# A two-helix minibinder against a baseplate wedge subunit

A tyrosine near the C-terminus of the target, a bacterial baseplate wedge subunit, is the landmark of this site. It sits on a helix and offers a binder both an aromatic ring and a hydrogen-bonding hydroxyl. The binder here was a 65-residue design with two helices. All structures and binding effects below are model predictions, and none is an experimental finding.

Target sequence: MAFYFRPFPKVFYDVKKQNNKDSVLTNITARFKVRDILKQKAAIFYDYTVKEGDTPSNVAFRYYDDETLDWVILLINDIVDPYYDWPLSYNTFVEFMKSLYGSVDTAMATTYEYRKILNKQSHLIDGTVIPERTVVVDLNTYNSLAPADRREIDAYEYYEEQNNLKRNIKILDKRYLGSITSEVETIFSSV

Starting binder sequence: DDDDDDIDNEDILIILLIIYFNFMRFLEYLIKKSDDPEEKEEIKELMKEYAKAWVKLFRRYLENS

Predicted complex (target, then binder):
């Protein structure tokens, strides 16, 4: 807890008294603009695939030589609940499946959803990969589709797919850490 | 020398906007998870200060872009 709040003052904020225009939590426009800016400035972030055994702390140590900068990893990637938002290890994932379904075998035997395949993955001549697109459909629609145009997803596959999507994170370039720390301290030291 | 290309003030503002925004999302999560009314009020006060800082940062970003 103490390391997580280290770079930020322990001054609390009354969320319910903030007006809607000034409240970032209720302003979808401000949230959208931040995401658009992030896409345009991709050169200041590295793409990283979280590996088995990685934690925010050991990734921070690897890239920043400082395990206490794990909060940078978490905040850049919008990870508010590390237990659910950080990719689970294989063993933790298996235990999660057991907690939901009783066993891995039951999870694999349980249909989670039915999908219609809208387009299959393809490769353009320039090396661009057009990813497969699917939509969730009901059972009646699923049964009306040809086998090549449909896919049944079991619960284990679904949760494993979701966990793998979380592995793709951004790493802030180390060059910016000093300036970020200075600006944070400047903003809150003027009280 | 290439200091302008390595560290841009606009890049610093962008990173701070992202960090403060996501930190406020984390504070909102903590408020929802807390069972302690005093802890909730403390986090709400902190969130107010970060919202003020975020708005200031956003205005600086708009002036510099």
């Amino acid at each position: 807890m103490a390391f997580y709040f280290r770079p930020f003052p322990k001054v609390f904020y009354d969320v319910k008294k903030q007006n809607n225009k000034d409240s970032v939590l209720t302003n979808i426009t401000a949230r959208f603009k931040v995401r658009d800016i992030l896409k345009q400035k991709a050169a200041i972030f590295y793409d990283y695939t979280v590996k088995e055994g990685d934690t925010p702390s050991n990734v921070a140590f690897r890239y920043y030589d400082d395990e206490t900068l794990d909060w940078v990893i978490l905040l850049i990637n919008d990870i508010v609940d590390p237990y659910y938002d950080w990719p689970l290890s294989y063993n933790t994932f298996v235990e999660f499946m057991k907690s939901l379904y009783g066993s891995v075998d039951t999870a694999m035997a349980t249909t989670y959803e039915y999908r219609k395949i809208l387009n299959k993955q393809s490769h353009l001549i320039d090396g661009t990969v057009i990813p497969e697109r699917t939509v969730v459909v009901d059972l009646n629609t699923y049964n009306s589709l040809a086998p090549a145009d449909r896919r049944e997803i079991d619960a284990y596959e679904y949760y494993e797919e979701q966990n793998n999507l979380k592995r793709n994170i951004k790493i802030l370039d180390k060059r910016y850490l000093g300036s970020i720390t200075s600006e944070v301290e400047t903003i809150f030291s003027s009280v | 020398d290439d200091d302008d290309d390595d560290i841009d003030n606009e890049d610093i503002l962008i990173i701070l906007l992202i960090i403060y925004f996501n930190f406020m999302r984390f504070l909102e999560y903590l408020i929802k998870k807390s069972d302690d009314p005093e802890e909730k009020e403390e986090i709400k006060e902190l969130m107010k200060e970060y919202a003020k800082a975020w708005v200031k940062l956003f205005r600086r970003y708009l002036e510099n872009s």

The landmark is target Tyr176. The binder's first helix ran from there, past target Leu75 and Ile76, to a loop carrying target Asp78, Val80 and Asp81. Its second helix lay alongside, near target Ile187 and Phe188. Each trial applied swaps to the working design, the best binder up to that point, and was compared with it.

## The centre of the interface and its surroundings

The first trial, I19Y+N22D, ranked far worse than the start. Binder Ile19 had rested against target Phe8 and Ile76, while binder Asn22 had hydrogen-bonded to the backbone of target Leu75 and touched Asp78. The variant had no reliable pose. Tyrosine may have crowded the site, or aspartate may have lost the hydrogen bond and repelled target Asp78; the pair could not separate these possibilities.

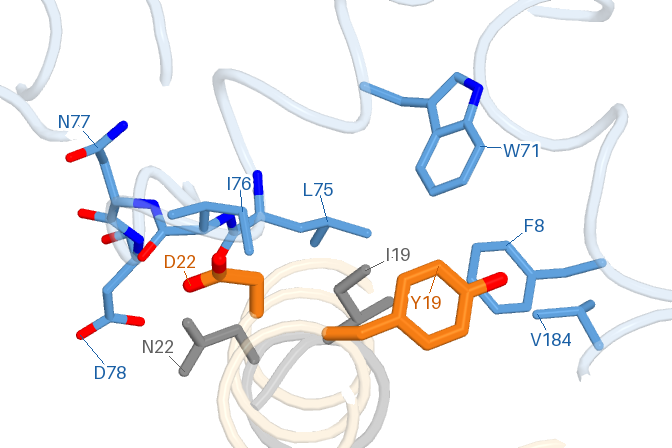
I19Y+N22D near target Phe8, Leu75, Ile76 and Asp78, with old side chains gray, new ones orange and target residues blue. The close-ups each come from a single predicted structure, whose polar contacts are dashed; only those that persist from model to model count as bonds in the text.

I43Y+L46V left the ranking about the same. Binder position 43 made no lasting target contact with either side chain. Binder Leu46 had touched target Lys10 and Phe12, whereas valine met Val191 in a shifted pose, so the original contacts seemed replaceable. The starting design was retained.

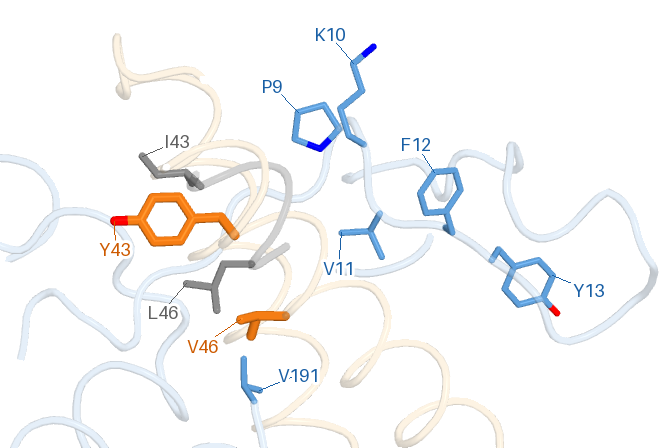
I43Y+L46V near target Lys10, Phe12 and Val191.

I15F was predicted to weaken binding greatly. Binder Ile15 had nestled among target Ile44, Leu172, Tyr176 and Ile180, and with phenylalanine the model could not place the binder confidently. Both residues are hydrophobic, so the likely problem was shape: a broad, rigid ring in a space suited to a branched aliphatic group.

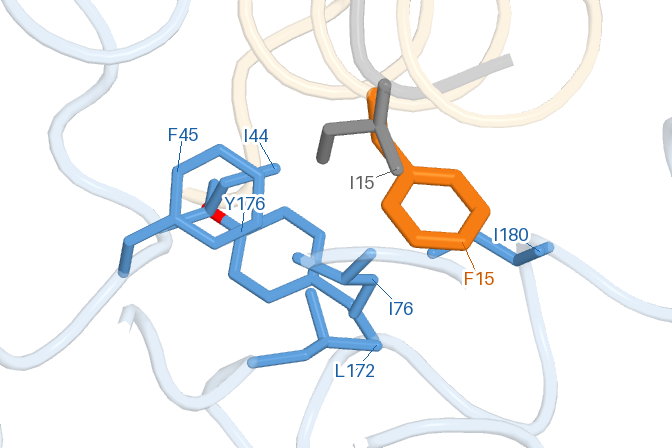
I15F among target Ile44, Leu172, Tyr176 and Ile180.

For I19V, the predicted effect was negative. Binder Val19 touched target Leu75 in place of Phe8 and Ile76, the pose moved, and binder Ile12 lost target Ile180. Valine is only one carbon smaller than isoleucine, which suggests that this position needed the extra reach.

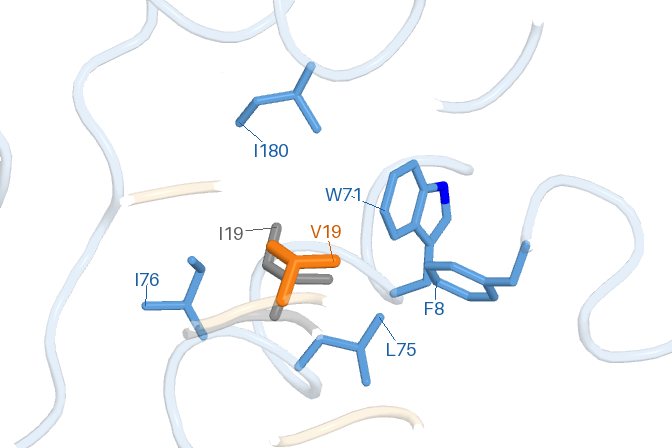
I19V near target Phe8, Leu75 and Ile76.

Y29F ranked about level with the working design and was not adopted. The binder's ring still lay against target Val80 and Asp81, but the hydrogen bond to Asp81 went with the hydroxyl. That bond apparently added little, perhaps because water could satisfy the aspartate equally well.

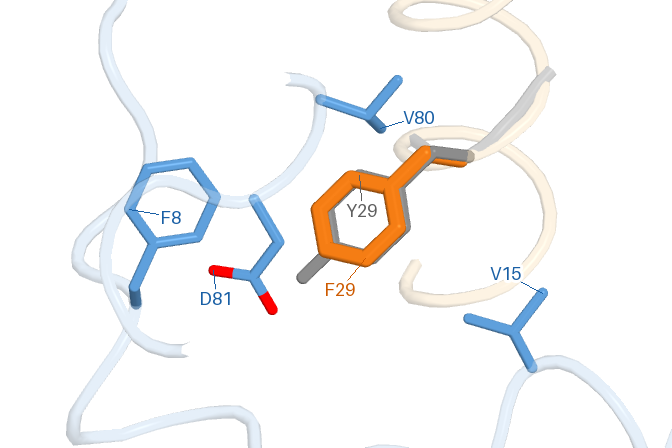
Y29F near target Val80 and Asp81.

I19E was expected to reduce affinity sharply. It replaced binder Ile19, the partner of target Phe8 and Ile76, with a charged residue, and no dependable pose emerged. Burying a carboxylate among nonpolar side chains strips away its water without compensation, a plausible cause here.

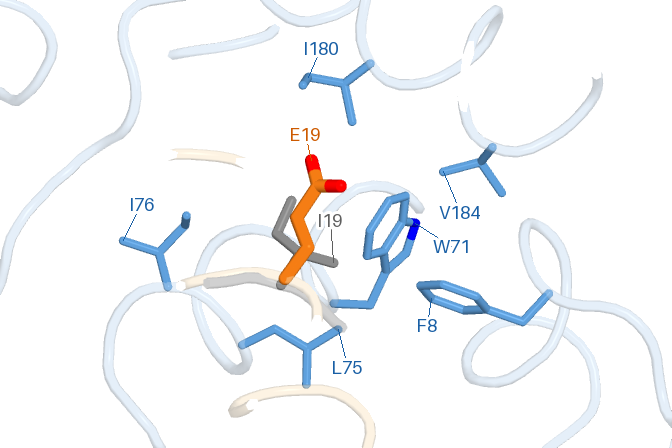
I19E near target Phe8, Ile76 and Val184.

## The target's C-terminal helix and the binder's second helix

L16E+E45R ranked lower. Binder Leu16 had covered target Ile180 and Glu183, and its replacement put a negative charge close to that same glutamate. As the pose shifted, binder Asp11 lost its salt bridge to target Lys41. Binder position 45 stayed clear of the target throughout, so repulsion and lost packing at position 16 were the likelier cause, though neither swap was tested alone.

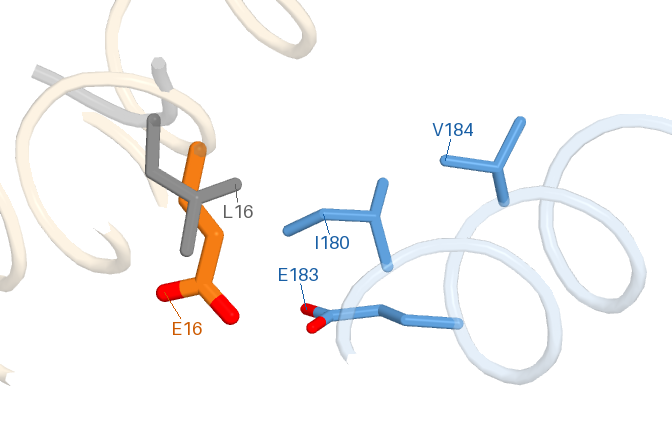
L16E near target Ile180, Glu183 and Val184.

With L46K+Y50K, predicted binding was essentially unchanged. Binder position 46 let go of target Lys10 and Phe12. Binder Tyr50 had contacted target Phe8 and Phe188, whereas lysine lay along Ile187 and hydrogen-bonded to the backbone of Ile187 and Phe188. Binder Ala53 and Trp54 also reached target Ile187, while binder Ile14 and Ile18 lost contacts. The gains and losses may have cancelled, and the pair was set aside.

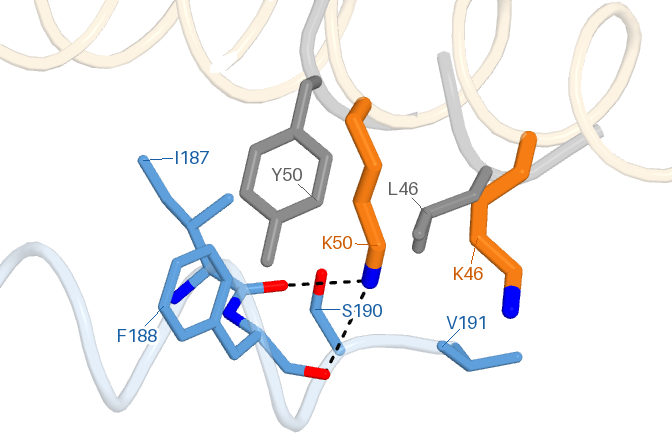
L46K+Y50K near target Ile187, Phe188 and Val191.

The predicted effect of I19S+K48Y was strongly negative. Binder Lys48 had only grazed target Asp14, whereas binder Ile19 had been seated against target Phe8 and Ile76. The variant's placement was too uncertain to read contacts from. A small polar serine would leave that hydrophobic space underfilled, consistent with the earlier swaps at position 19, but a contribution from K48Y could not be excluded.

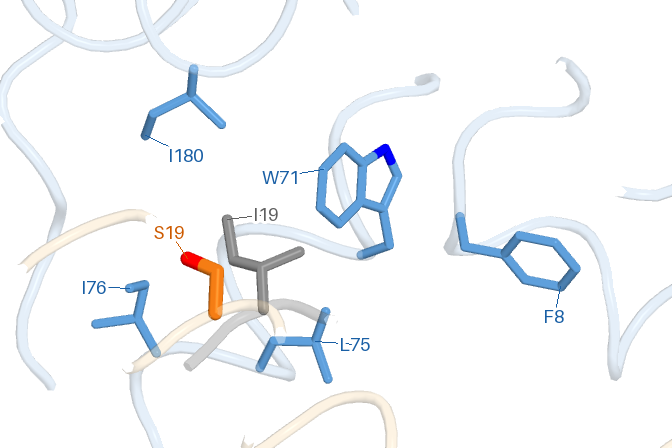
I19S near target Phe8, Leu75 and Ile76.

E42D made no real difference to the ranking. Binder Glu42 had just brushed target Tyr13, and the shorter aspartate made no persistent contact. Although the pose moved, there had been little to lose at this position, and the working design stayed as it was.

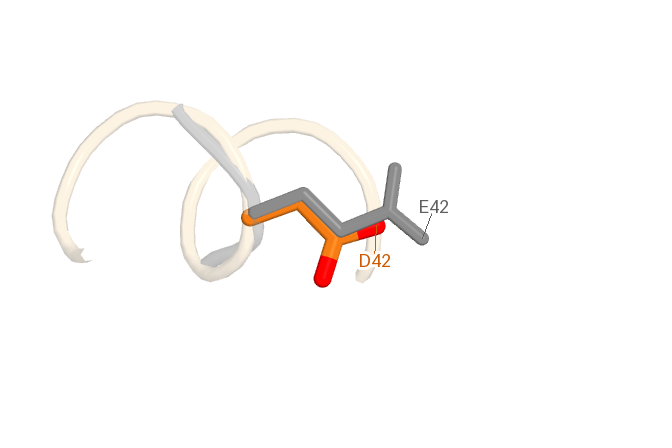
E42D, with no target residue close enough to be drawn.

## Around target Lys41 and along the rim

I14W ranked much like the working design and was not kept. Binder Ile14 had met target Ile37 and Lys41; tryptophan met Leu38 and Lys41. In the adjusted pose, binder Phe21 gained target Arg35 and binder Ile12 lost target Ile180. Unlike neighbouring position 15, this spot seemed to have room for a large ring, though it brought no net benefit.

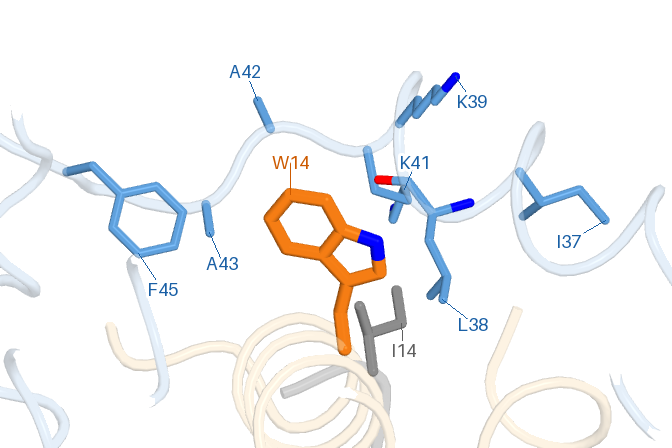
I14W near target Ile37, Leu38 and Lys41.

D11F+Y50P was predicted to weaken binding. Binder Phe11 still touched target Ile44 and Tyr176, but could form neither the aspartate's salt bridge to Lys41 nor its hydrogen bond to Tyr176. Binder Pro50 gave up target Phe8 and Phe188, and proline also tends to disrupt a helix. Either swap could have been responsible, and new second-helix contacts with target Glu183 and Ile187 did not make up the difference.

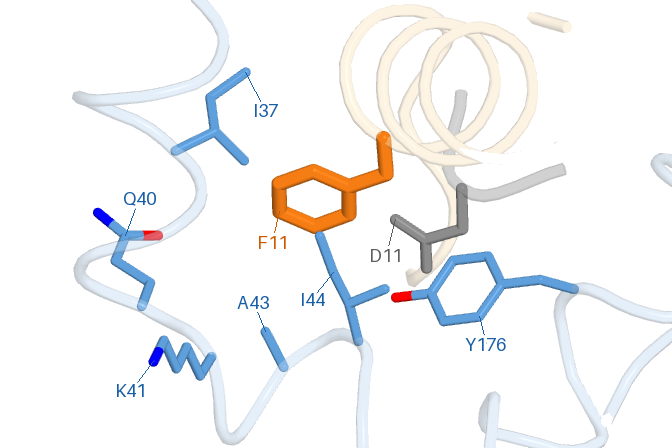
D11F near target Lys41, Ile44 and Tyr176.

I43L+K48A had a roughly neutral predicted effect. Binder position 43 remained off the target, and alanine at 48 removed only a glancing contact with target Asp14. The pose shifted, separating binder Ile14 and Ile18 from target Ile37 and Leu38, respectively, without evident cost. The starting sequence remained the working design.

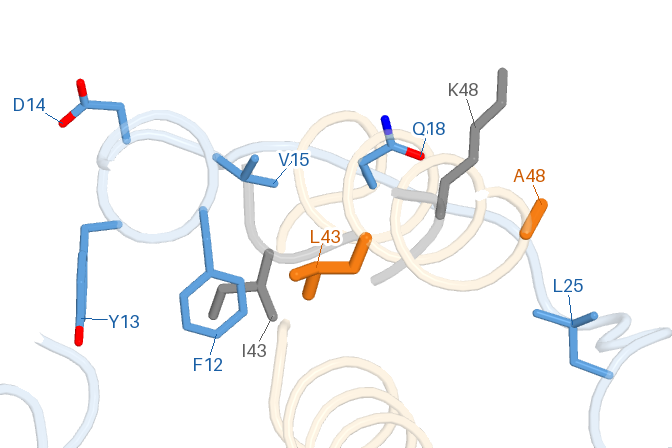
I43L+K48A near target Phe12, Asp14 and Leu25.

## The two ends of the first helix

D8W+R25H was expected to enhance affinity and became the working design. Binder Asp8 had made no stable contact, whereas tryptophan lay against target Arg175 and Tyr176; an indole suits both an arginine side chain and another aromatic ring. Binder His25 exchanged the arginine's salt bridge to target Asp78 for hydrogen bonds to Asp78 and Arg6, and also touched Val80.

The pose shifted too, with binder Ile7 leaving target Tyr176, and binder Phe21 and Trp54 reaching target Phe3 and Phe12, respectively. Both swaps made plausible new contacts, so the credit belonged to the pair.

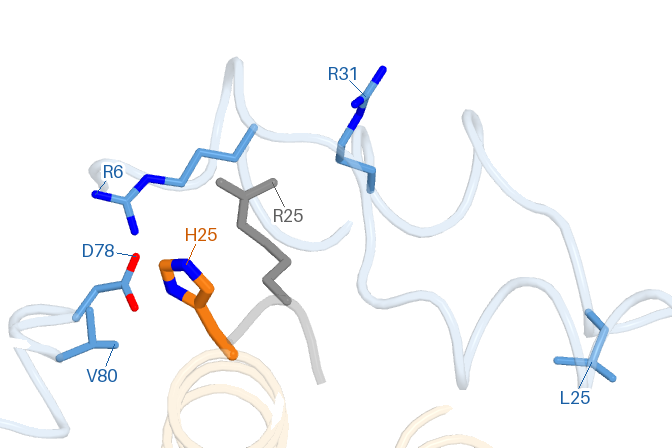
R25H near target Arg6, Asp78 and Val80.

Built on that design, I12E+H25Y ranked far lower. Binder Ile12 had lain across target Tyr176, Ser179 and Ile180, and binder His25 had hydrogen-bonded to target Arg6 and Asp78. No trustworthy pose was found. Glutamate may have put charge on a largely nonpolar patch, or tyrosine may have been too long to reproduce the histidine's bonds.

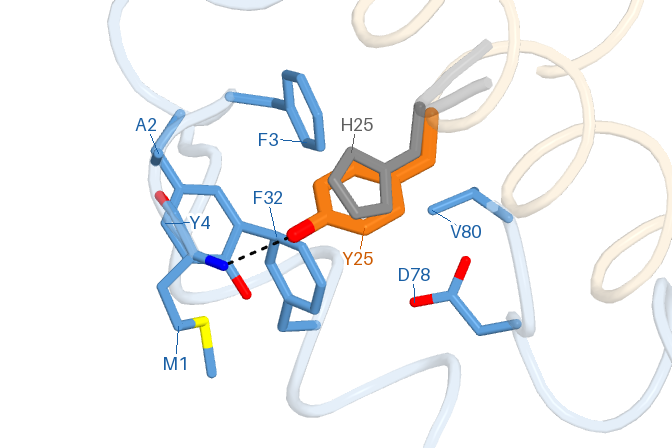
H25Y near target Tyr4, Asp78 and Val80.

## The target's C-terminus and the first helix

Y50F ranked higher and was carried forward. In the working design, binder Tyr50 had contacted target Ile187 and Phe188; phenylalanine kept both and added Val191. Removing the hydroxyl may have let the ring settle more fully against these nonpolar side chains, although the earlier lysine variant suggested that a ring was not essential.

The accompanying shift brought binder Ile18 to target Ile76 and binder Glu49 to target Val191, and formed a salt bridge between binder Lys33 and target Asp81. Some other contacts were lost, including binder Phe21 with target Phe3, so the effect may not have been purely local.

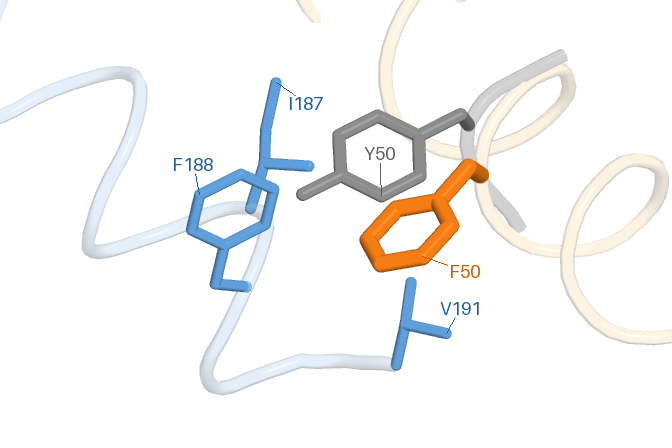
Y50F near target Ile187, Phe188 and Val191.

I19M left predicted affinity about where it was and was not adopted. Binder Ile19 by now touched target Ile76 and Val184, and methionine touched Leu75, Ile76 and Ile180, while binder Ile18 lost target Ile76. A flexible, nonpolar side chain of similar volume could apparently fill the space adequately, as the smaller valine had not in the earlier design.

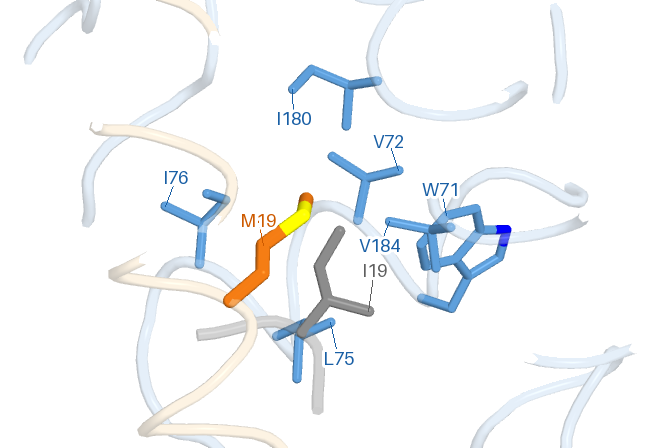
I19M near target Leu75, Ile76, Ile180 and Val184.

E10H+E49R ranked neither appreciably better nor worse. Binder position 10 traded a marginal contact with target Phe32 for an equally faint one with Lys41. Binder Arg49 kept the contact with target Val191 and added a hydrogen bond to its backbone, but the salt bridge from binder Lys33 to target Asp81 disappeared. These peripheral changes may have offset each other, and the pair was not kept.

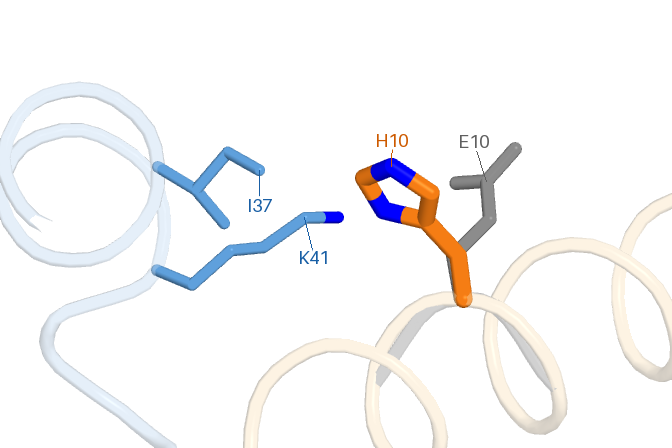
E10H near target Ile37 and Lys41.

## What this target wants from a binder

The best design overall carried D8W+R25H+Y50F. It ranked far better than the start, and its interface was predicted with confidence.

Final binder sequence: DDDDDDIWNEDILIILLIIYFNFMHFLEYLIKKSDDPEEKEEIKELMKEFAKAWVKLFRRYLENS

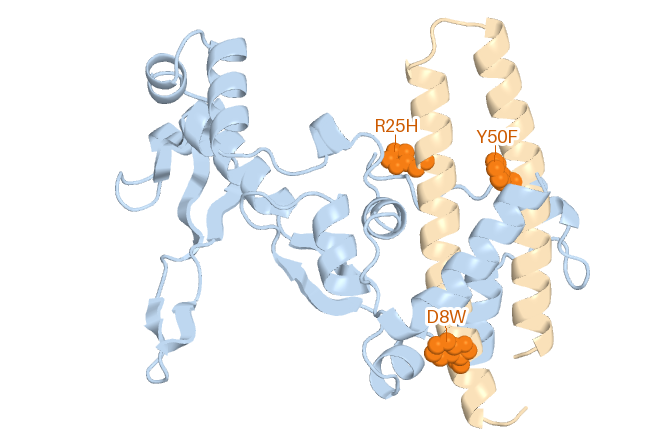
The final complex, with the target pale blue, the binder pale orange and side chains that differ from the start shown as orange spheres.

The predictions favor an aliphatic core along the binder's first helix. Single swaps gave the clearest evidence: binder position 15 preferred isoleucine to phenylalanine beside target Tyr176, and position 19 took isoleucine or methionine beside target Ile76. Binder Ile12 and Leu16 extended this core over target Ile180, though they were tested only in pairs.

Around the core, the predictions favor keeping binder Asp11 against target Lys41 and Tyr176, and binder Asn22 against the backbone of target Leu75 and Ile76. They also favor binder Trp8, on target Arg175 and Tyr176, together with binder His25, at target Asp78. All of this rests on paired swaps. On the second helix, phenylalanine was preferred to tyrosine at binder position 50, against target Ile187, Phe188 and Val191. Binder positions 10, 14, 29, 42, 43, 46 and 49 tolerated the swaps tried there.

The predictions argue against a bulky ring at binder position 15 and a shorter or charged side chain at 19. With less certainty, they also disfavor polar residues at 19, acidic residues at 12, 16 or 22, tyrosine at 25, and proline within the second helix.